# Mutating a nanobody against a DUF1878 protein

The target is a DUF1878 domain-containing protein from Bacillaceae, possibly one domain of it: METIDQKLEKFEFYQSLFLKMIESDQNAFYKMVIEKQLAKQDVEQFYNLCEQLTRELKEMKEEKFVYFYPLFQQFKVRLHEKLKPAEVIAACLQQGLYPELMEALKRNL

The starting binder is a 121-residue nanobody: EVQLVESGGGTVQPGGSLRLSCEVSGTIDSPFRTGWDRQAPGKQRELVATIFEDDDTHYADSVKGRFAISRDKDKNTVYLEMNNLKPEDTAVYYCDVRWYSKSRNSLLRSWGQGTQVTVSS

Folding the sequences together gives this model.
């Protein structure tokens, strides 16, 4: 009977094989989540952050703002410590997540 | 709990000046922006001016060059200097603050009760 440690080692090996089979940029953010070992709650917090900043972006555009550096500052400060702003913005754009927000944030890289 | 107290409104002649104050009380973890909106009778509320934590500012086109927003961090107060006032500046002026709450993991917003500014000859 396999030990818990032996089962985990097997699953980690299977995970590495699946990552090699997935080469599409359309999954760039999901691959980053797996490679950085983010928990489900970490991903949910990231989505919540992006949703809040997307709403603020729309409001600022209606108020005729022409710069959005304050949103980038919020994104950077509240981003999970394992994620780097440039990398996660690129991954989201490749996967098509929050495209309006990520394009605005990208301008501050 | 965050509370906002506006003051400095009143009646002035065209071309006159007023200084509005907004004192922010309560615990604010991470202020994002503080600003002034106004609402004239029969009109929609409109943005007048905003100041960010890095002291960058934004103004509505109708007030550029006449109004100036500033902050005194020691008093936790934001000011709106209104110069060369015109009858169309007559409105109730509202202070608002938007801030990040770490405990709620949310961007929150609070409004003041408003202060009346009247410009008439």
């Amino acid at each position: 009977m396999e030990t818990i440690d032996q089962k985990l080692e097997k699953f980690e090996f299977y995970q590495s094989l699946f990552l090699k089979m997935i080469e599409s940029d359309q999954n760039a953010f999901y691959k980053m989540v797996i490679e950085k070992q983010l928990a489900k709650q970490d991903v949910e917090q990231f989505y919540n952050l992006c949703e809040q900043l997307t709403r603020e972006l729309k409001e600022m555009k209606e108020e005729k703002f022409v710069y959005f550096y304050p949103l980038f500052q919020q994104f950077k400060v509240r981003l999970h410590e394992k994620l780097k702003p440039a990398e996660v913005i690129a991954a989201c754009l490749q996967q098509g997540l929050y495209p309006e927000l990520m394009e605005a944030l990208k301008r501050n890289l | 709990e965050v509370q906002l107290v506006e003051s400095g409104g009143g009646t002035v002649q065209p071309g006159g000046s007023l200084r509005l104050s907004c004192e922010v009380s309560g615990t604010i973890d991470s202020p994002f922006r503080t600003g002034w909106d106004r609402q004239a009778p029969g009109k929609q509320r409109e943005l007048v001016a905003t100041i960010f934590e890095d002291d960058d500012t934004h103004y509505a086109d109708s007030v550029k060059g006449r109004f100036a927003i500033s902050r005194d961090k020691d008093k936790n107060t934001v000011y709106l200097e209104m110069n060369n006032l015109k009858p169309e500046d007559t409105a109730v002026y509202y202070c608002d603050v938007r801030w990040y709450s770490k405990s709620r993991n949310s961007l929150l917003r609070s409004w003041g009760q408003g202060t009346q500014v009247t410009v008439s000859s």

Numbering is sequential along each chain rather than by an antibody scheme. All structures and binding effects here are model predictions, not experimental findings.

The site is mostly helical. The binder's Arg33, Arg98 and Arg109 form salt bridges with an acidic patch made of target Glu56, Glu59 and Glu63. Binder residues from CDR1, CDR2 and the framework cover target Met60, Phe65 and Pro70, while CDR3 reaches target Gln52 and Arg78. The starting binder serves as the initial lead.

## Round 1: Phe32Asp/Asn105Met

The thing to know about Phe32Asp/Asn105Met is that it is predicted to weaken the interaction greatly. In the current lead, Phe32 in CDR1 rests against target Glu56, Pro70 and Gln74, and the backbone of Asn105 in CDR3 hydrogen-bonds to target Gln52. The variant has no reliable pose. Replacing a ring with a carboxylate beside target Glu56 may be repulsive, but the two mutations cannot be separated.

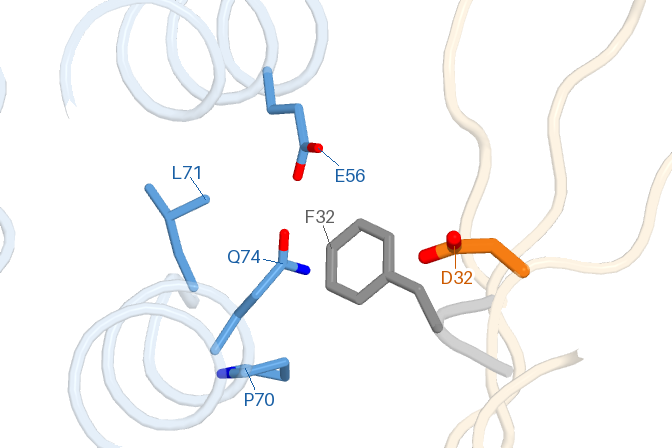
Phe32Asp beside target Glu56, Pro70, Leu71 and Gln74, with the old side chain gray, the new one orange and target residues blue. Here and below, any dashes link polar atoms that lie close in one sampled model; the discussion ignores those that don't recur across predictions.

## Round 2: Tyr100Met

The predicted verdict on Tyr100Met is sharply reduced binding. Tyr100 in CDR3 lies against target Arg78, and with methionine the model cannot place the binder with confidence. Tyrosine probably offers the arginine a flat, partly polar surface that a flexible, nonpolar chain lacks.

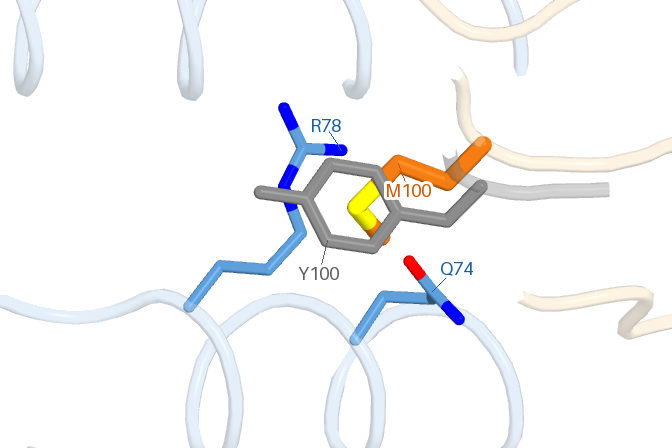
Tyr100Met laid onto the lead's pose, with target Gln74 and Arg78.

## Round 3: Phe32Ile/Phe52Tyr/Arg109Tyr

If Phe32Ile/Phe52Tyr/Arg109Tyr is engineered into this binder, the target is expected to find it a much looser partner. No dependable pose emerges. The mutations remove the ring at 32, add a hydroxyl where CDR2 meets target Met60, Phe65 and Pro70, and take away the charge that pairs CDR3 with target Glu59. Any of these could be responsible.

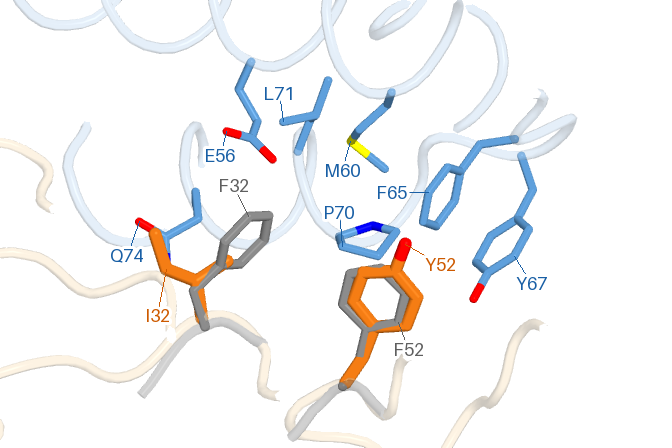
Phe52Tyr and Phe32Ile laid onto the lead's pose, with target residues including Glu56, Met60, Phe65 and Pro70.

## Round 4: Asp56Gln

Looking at Asp56Gln, the computed binding verdict is favorable. The binder's Asp56 in CDR2 only grazes target Tyr67, whereas glutamine packs against it. A longer, uncharged side chain plausibly suits that aromatic surface better. Binder Asp54 also gains a hydrogen bond to target Tyr67, and binder Asp61 a salt bridge to target Lys64, although Arg98 loses its bridge to target Glu63. This variant becomes the current lead.

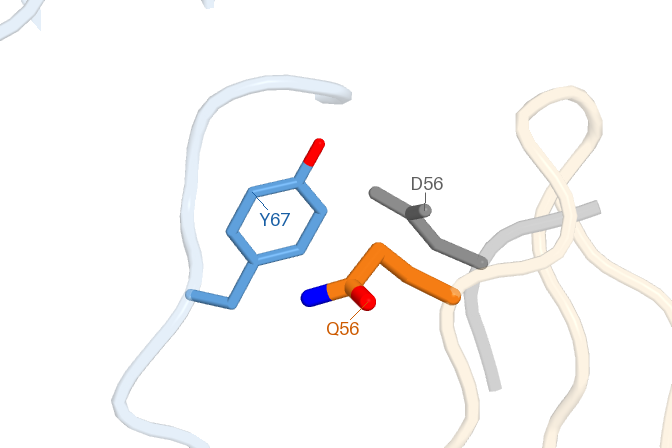
Asp56Gln next to target Tyr67.

## Round 5: Pro31Asp

On a quick pass, Pro31Asp seems to hurt predicted binding badly. Pro31 in CDR1 has no consistent contact with the target, yet the variant yields no trustworthy pose, so the contacts do not explain the result. A negative charge here might disturb the loop or sit poorly near an acidic site.

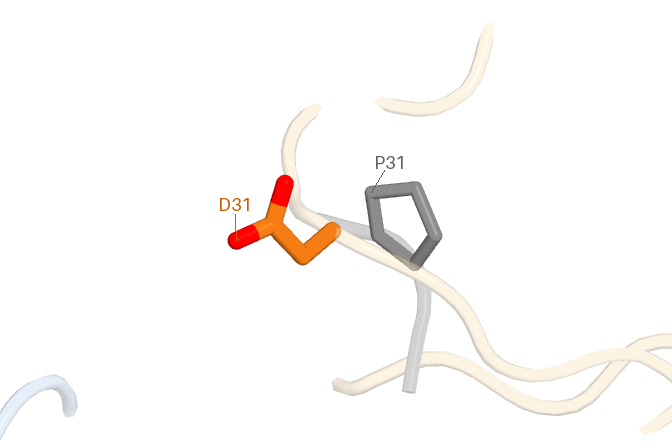
Pro31Asp laid onto the lead's pose, with no target residue close enough to draw.

## Round 6: Phe52Gly

Predicted binding after Phe52Gly is far weaker. In the current lead, this CDR2 ring nestles among target Met60, Phe65, Tyr67 and Pro70. Glycine removes the whole side chain, and the complex can no longer be modelled reliably. The likely cause is that this hydrophobic patch is left uncovered.

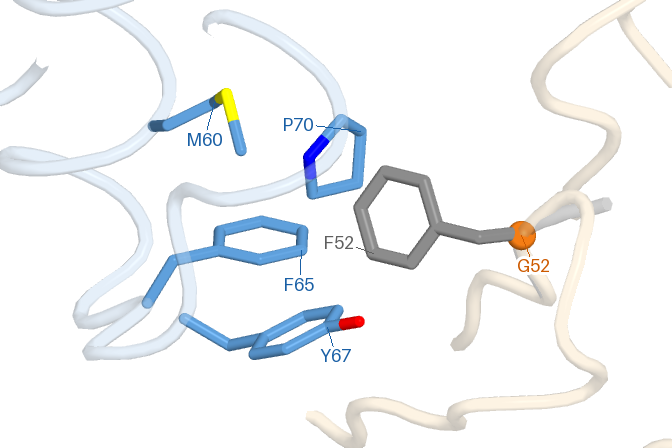
Phe52Gly laid onto the lead's pose, with target Met60, Phe65, Tyr67 and Pro70.

## Round 7: Ser30Asn/Arg98Lys/Tyr100Asp

The thing to know about Ser30Asn/Arg98Lys/Tyr100Asp is that it weakens the modelled interaction. Lys98 in CDR3 keeps the salt bridges to target Glu56 and Glu59, and Asp100 adds one to target Arg78. Asn30 in CDR1, like the serine, merely brushes the target. Further polar contacts appear at binder Arg33 and Asn105, so the contacts do not account for the decline. Extra charge pairs may fail to compensate for a lost ring, but no mutation is isolated.

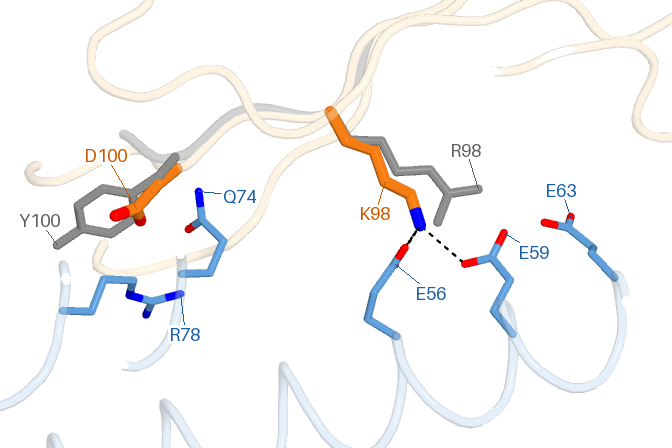
Arg98Lys and Tyr100Asp, with target Glu56, Glu59, Glu63, Gln74 and Arg78.

## Round 8: Phe32Tyr/Ser106Ala

The computed verdict on Phe32Tyr/Ser106Ala is essentially unchanged binding. Tyr32 retains packing with target Glu56, Pro70 and Gln74, loses target Leu71 and adds a hydrogen bond to Glu56. In CDR3, Ala106 gives up the serine's hydrogen bond to target Gln52. The gains and losses may cancel, or each may be small. The current lead is retained.

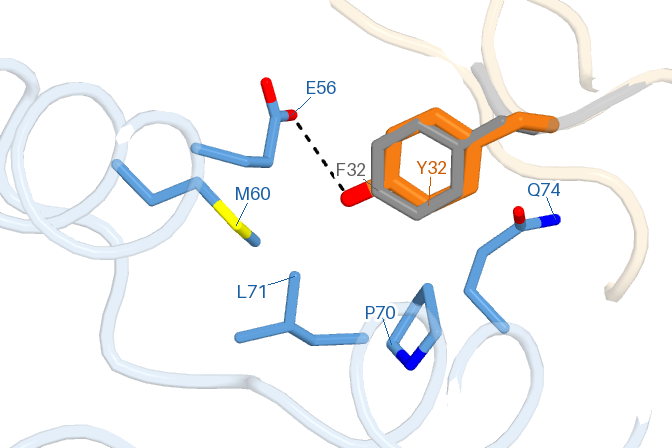
Phe32Tyr among target Glu56, Met60, Pro70, Leu71 and Gln74.

## Round 9: Tyr100Trp/Ser106Ala

If Tyr100Trp/Ser106Ala is engineered into this binder, the target is predicted to find it a tighter partner. Where tyrosine packed only against target Arg78, tryptophan also covers target Leu49 and Gln52. Ala106 again loses the hydrogen bond to Gln52. Binder Arg98 regains target Glu63 and the Asn105 backbone bonds to target Asn48, while the Asp54 and Asp61 contacts from round 4 and Leu47's packing on target Phe65 disappear.

The broader indole ring is the likelier source of the gain, though it is not tested alone. Both mutations enter the current lead.

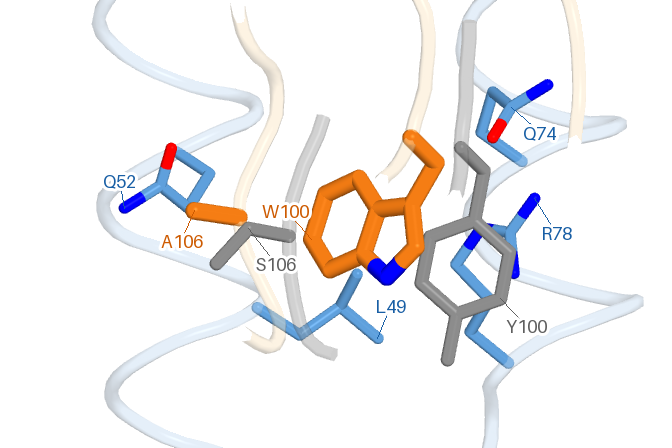
Tyr100Trp and Ser106Ala, with target Leu49, Gln52, Gln74 and Arg78.

## Round 10: His58Gly

Looking at His58Gly, the predicted binding verdict is unfavorable. His58 in CDR2 hydrogen-bonds to the backbone of target Glu63 and leans on target Phe65. Glycine loses the bond and nearly all the packing, and binder Arg109 loses its salt bridge to target Glu59. New contacts at binder positions 30, 32 and 54 do not make up the difference. Histidine appears to suit this spot by being both a ring and a hydrogen-bond donor.

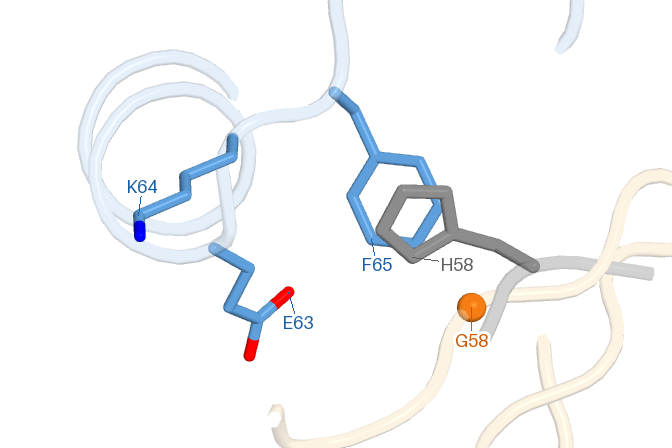
His58Gly beside target Glu63, Lys64 and Phe65.

## Round 11: Arg33Lys/Phe52Tyr/Leu107Ala

On a quick pass, Arg33Lys/Phe52Tyr/Leu107Ala seems to hurt modelled binding severely, leaving no credible pose. In the current lead, Arg33 in CDR1 bridges target Glu56 and Glu63, and Phe52 covers target Phe65 and Pro70. Leu107 in CDR3 packs against target Glu56 while its backbone bonds to target Gln52. Lysine may span two carboxylates less well than arginine, and alanine offers less surface than leucine. Phe52Tyr is shared with round 3, which makes it a suspect without isolating it.

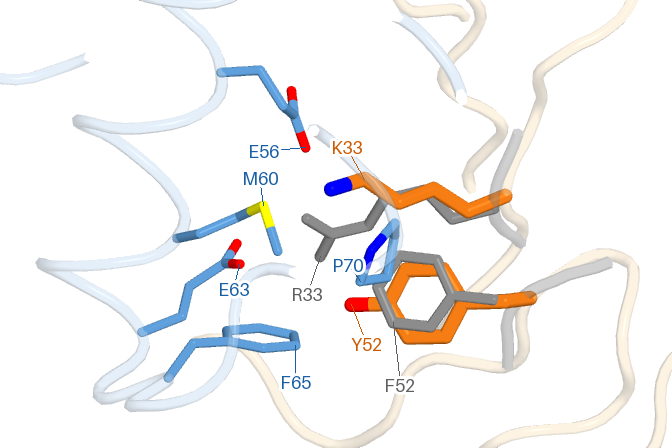
Arg33Lys and Phe52Tyr laid onto the lead's pose, with target Glu56, Met60, Glu63, Phe65 and Pro70.

## Round 12: Ser30Gly/Phe32His/His58Gly

Computed binding after Ser30Gly/Phe32His/His58Gly is much weaker, and the binder's placement is uncertain. Ser30 had only slight contact with target Arg78, while Phe32 packed against target Glu56, Pro70 and Gln74. His58Gly alone cost less in round 10, which suggests that the CDR1 changes add to the damage.

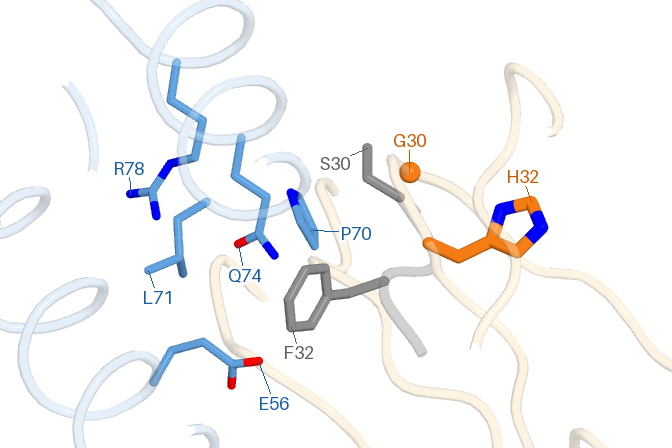
Phe32His and Ser30Gly, with target Glu56, Pro70, Leu71, Gln74 and Arg78.

## Round 13: Pro31Leu

The thing to know about Pro31Leu is that it leaves the predicted interaction about as it was. Leucine just reaches target Gln74, and nearby packing shifts a little. Proline is evidently not required, so the round 5 result probably reflects something particular to aspartate. The current lead is unchanged.

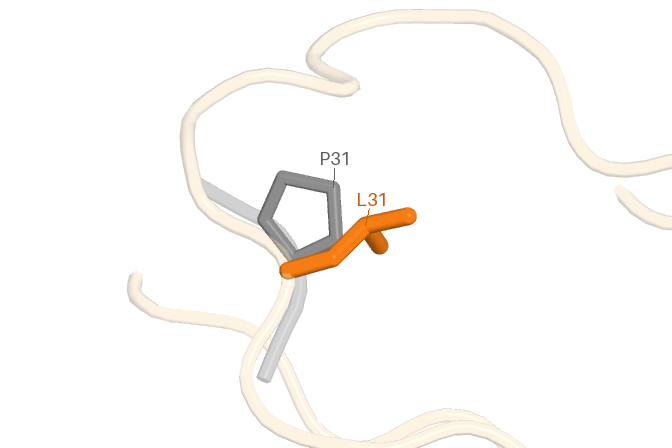
Pro31Leu, with no target residue close enough to draw.

## Round 14: Phe32His

The modelled verdict on Phe32His is roughly unchanged binding. Histidine keeps the packing with target Glu56 and Pro70, loses that with target Gln74 and gains a hydrogen bond to Glu56. Together with tyrosine in round 8, this suggests that the position accepts a ring carrying a hydrogen-bond donor. The mutation is not adopted in this round.

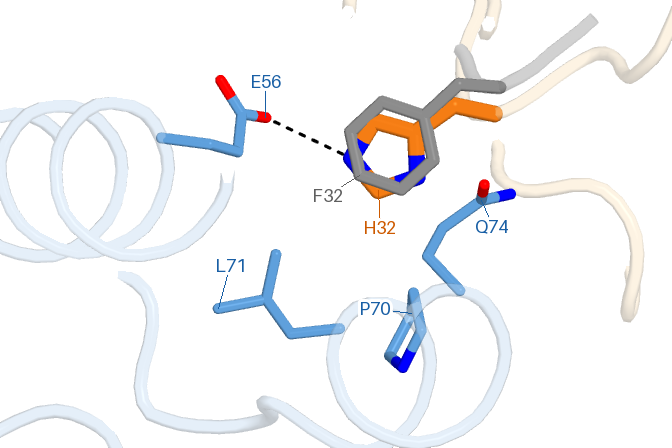
Phe32His with target Glu56, Pro70, Leu71 and Gln74.

## Round 15: Ser30Gly/Phe32His

If Ser30Gly/Phe32His is engineered into this binder, the target is expected to find it a far looser partner. The model settles on no reliable pose. Because Phe32His alone was neutral, Ser30Gly is implicated, at least alongside histidine. The serine's marginal contact with target Arg78 does not explain so large an effect, but glycine may make CDR1 too flexible.

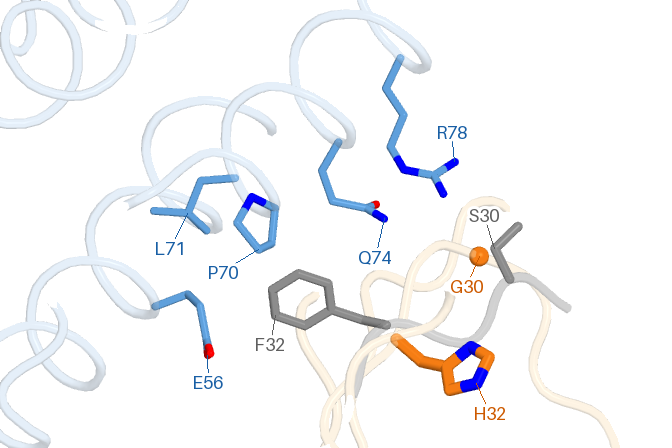
Phe32His and Ser30Gly laid onto the lead's pose, with target Glu56, Pro70, Leu71, Gln74 and Arg78.

## Round 16: His58Phe/Trp100Phe

Looking at His58Phe/Trp100Phe, the computed binding verdict is strongly unfavorable. Phe58 still packs against target Phe65 but cannot hydrogen-bond to the backbone of target Glu63. Phe100 keeps target Gln52 and Arg78 but no longer reaches target Leu49. Although the cost cannot be divided between them, the result suggests that aromatic character alone is not enough at one or both positions.

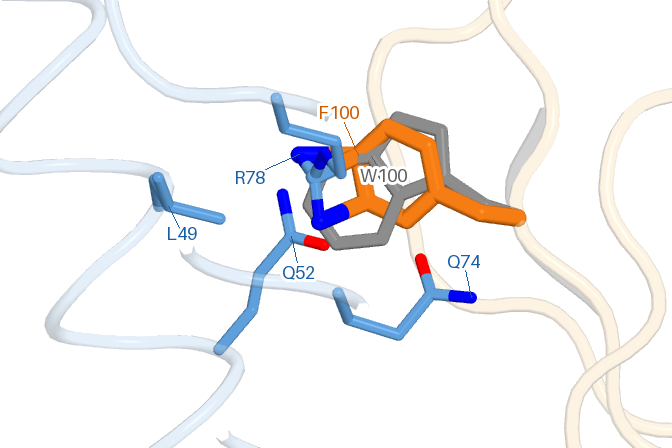
Trp100Phe with target Leu49, Gln52, Gln74 and Arg78.

## Round 17: Ser30Phe/Arg98Gly/Leu107Thr

On a quick pass, Ser30Phe/Arg98Gly/Leu107Thr seems to hurt predicted binding greatly, with no dependable pose remaining. Arg98 had formed salt bridges with target Glu56, Glu59 and Glu63, none of which glycine can make. That is a plausible cause, but the added bulk at 30 and the loss of leucine against target Glu56 could also contribute.

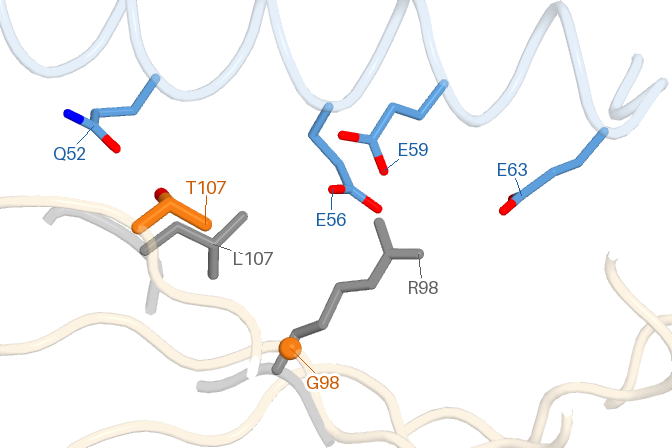
Leu107Thr and Arg98Gly laid onto the lead's pose, with target Gln52, Glu56, Glu59 and Glu63.

## Round 18: Pro31Leu/Phe32His/Asp54Gly

Predicted binding after Pro31Leu/Phe32His/Asp54Gly is stronger. Leu31 skims target Gln74, and His32 hydrogen-bonds to target Glu56 while packing against Glu56 and Gln74. In CDR2, Gly54 gives up the aspartate's faint contact with target Tyr69. Elsewhere, binder Asp29 gains a salt bridge to target Arg78, binder Gln56 packs against target Pro70, and Trp100 extends to target Leu53.

The first two mutations were each neutral alone, so the gain may come from Asp54Gly or from the combination, perhaps through a resettling of the loops. All three are carried forward.

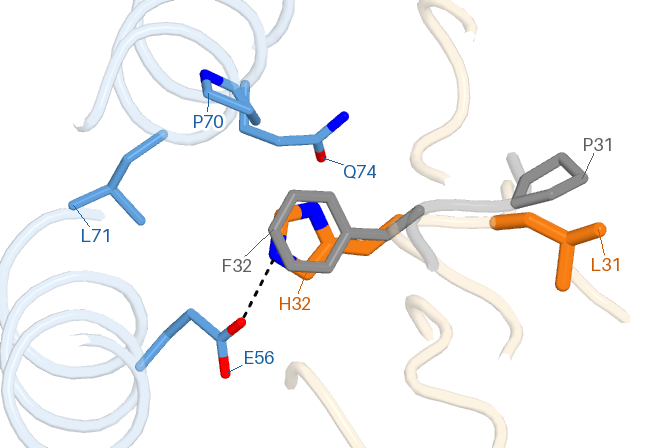
Phe32His and Pro31Leu, with target Glu56, Pro70, Leu71 and Gln74.

## The best design

The round 18 variant is the best overall: EVQLVESGGGTVQPGGSLRLSCEVSGTIDSLHRTGWDRQAPGKQRELVATIFEGDQTHYADSVKGRFAISRDKDKNTVYLEMNNLKPEDTAVYYCDVRWWSKSRNALLRSWGQGTQVTVSS

It carries Pro31Leu/Phe32His/Asp54Gly/Asp56Gln/Tyr100Trp/Ser106Ala. Its interface is modelled with confidence, and its predicted binding is far better than that of the starting binder.

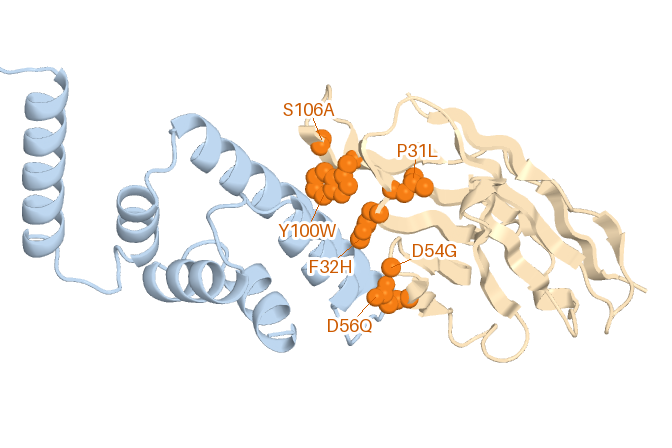
The final complex, with the target pale blue, the binder pale orange and the side chains that differ from the start as orange spheres.

## What this target wants from a binder

The predictions favor positive charge against target Glu56, Glu59 and Glu63, supplied by binder Arg33, Arg98 and Arg109, although none of these is varied alone. They favor Phe52 over the hydrophobic patch at target Met60, Phe65 and Pro70, with His58 both packing on Phe65 and bonding to the Glu63 backbone.

At binder position 100, the preference is for a broad ring with a polar group. Tryptophan spans target Leu49, Gln52, Leu53 and Arg78 and hydrogen-bonds to target Gln74. Binder position 32 accepts phenylalanine, tyrosine or histidine, and position 56 does better with glutamine than with aspartate. Binder Asn105 and Leu107 add backbone hydrogen bonds to target Asn48 and Gln52.

The predictions argue against glycine at binder positions 52 and 58, methionine at 100, aspartate at 31 and, at least alongside His32, glycine at 30. The last two cases show that CDR1 residues with little target contact can still matter, while round 7 shows that added salt bridges do not guarantee better predicted binding.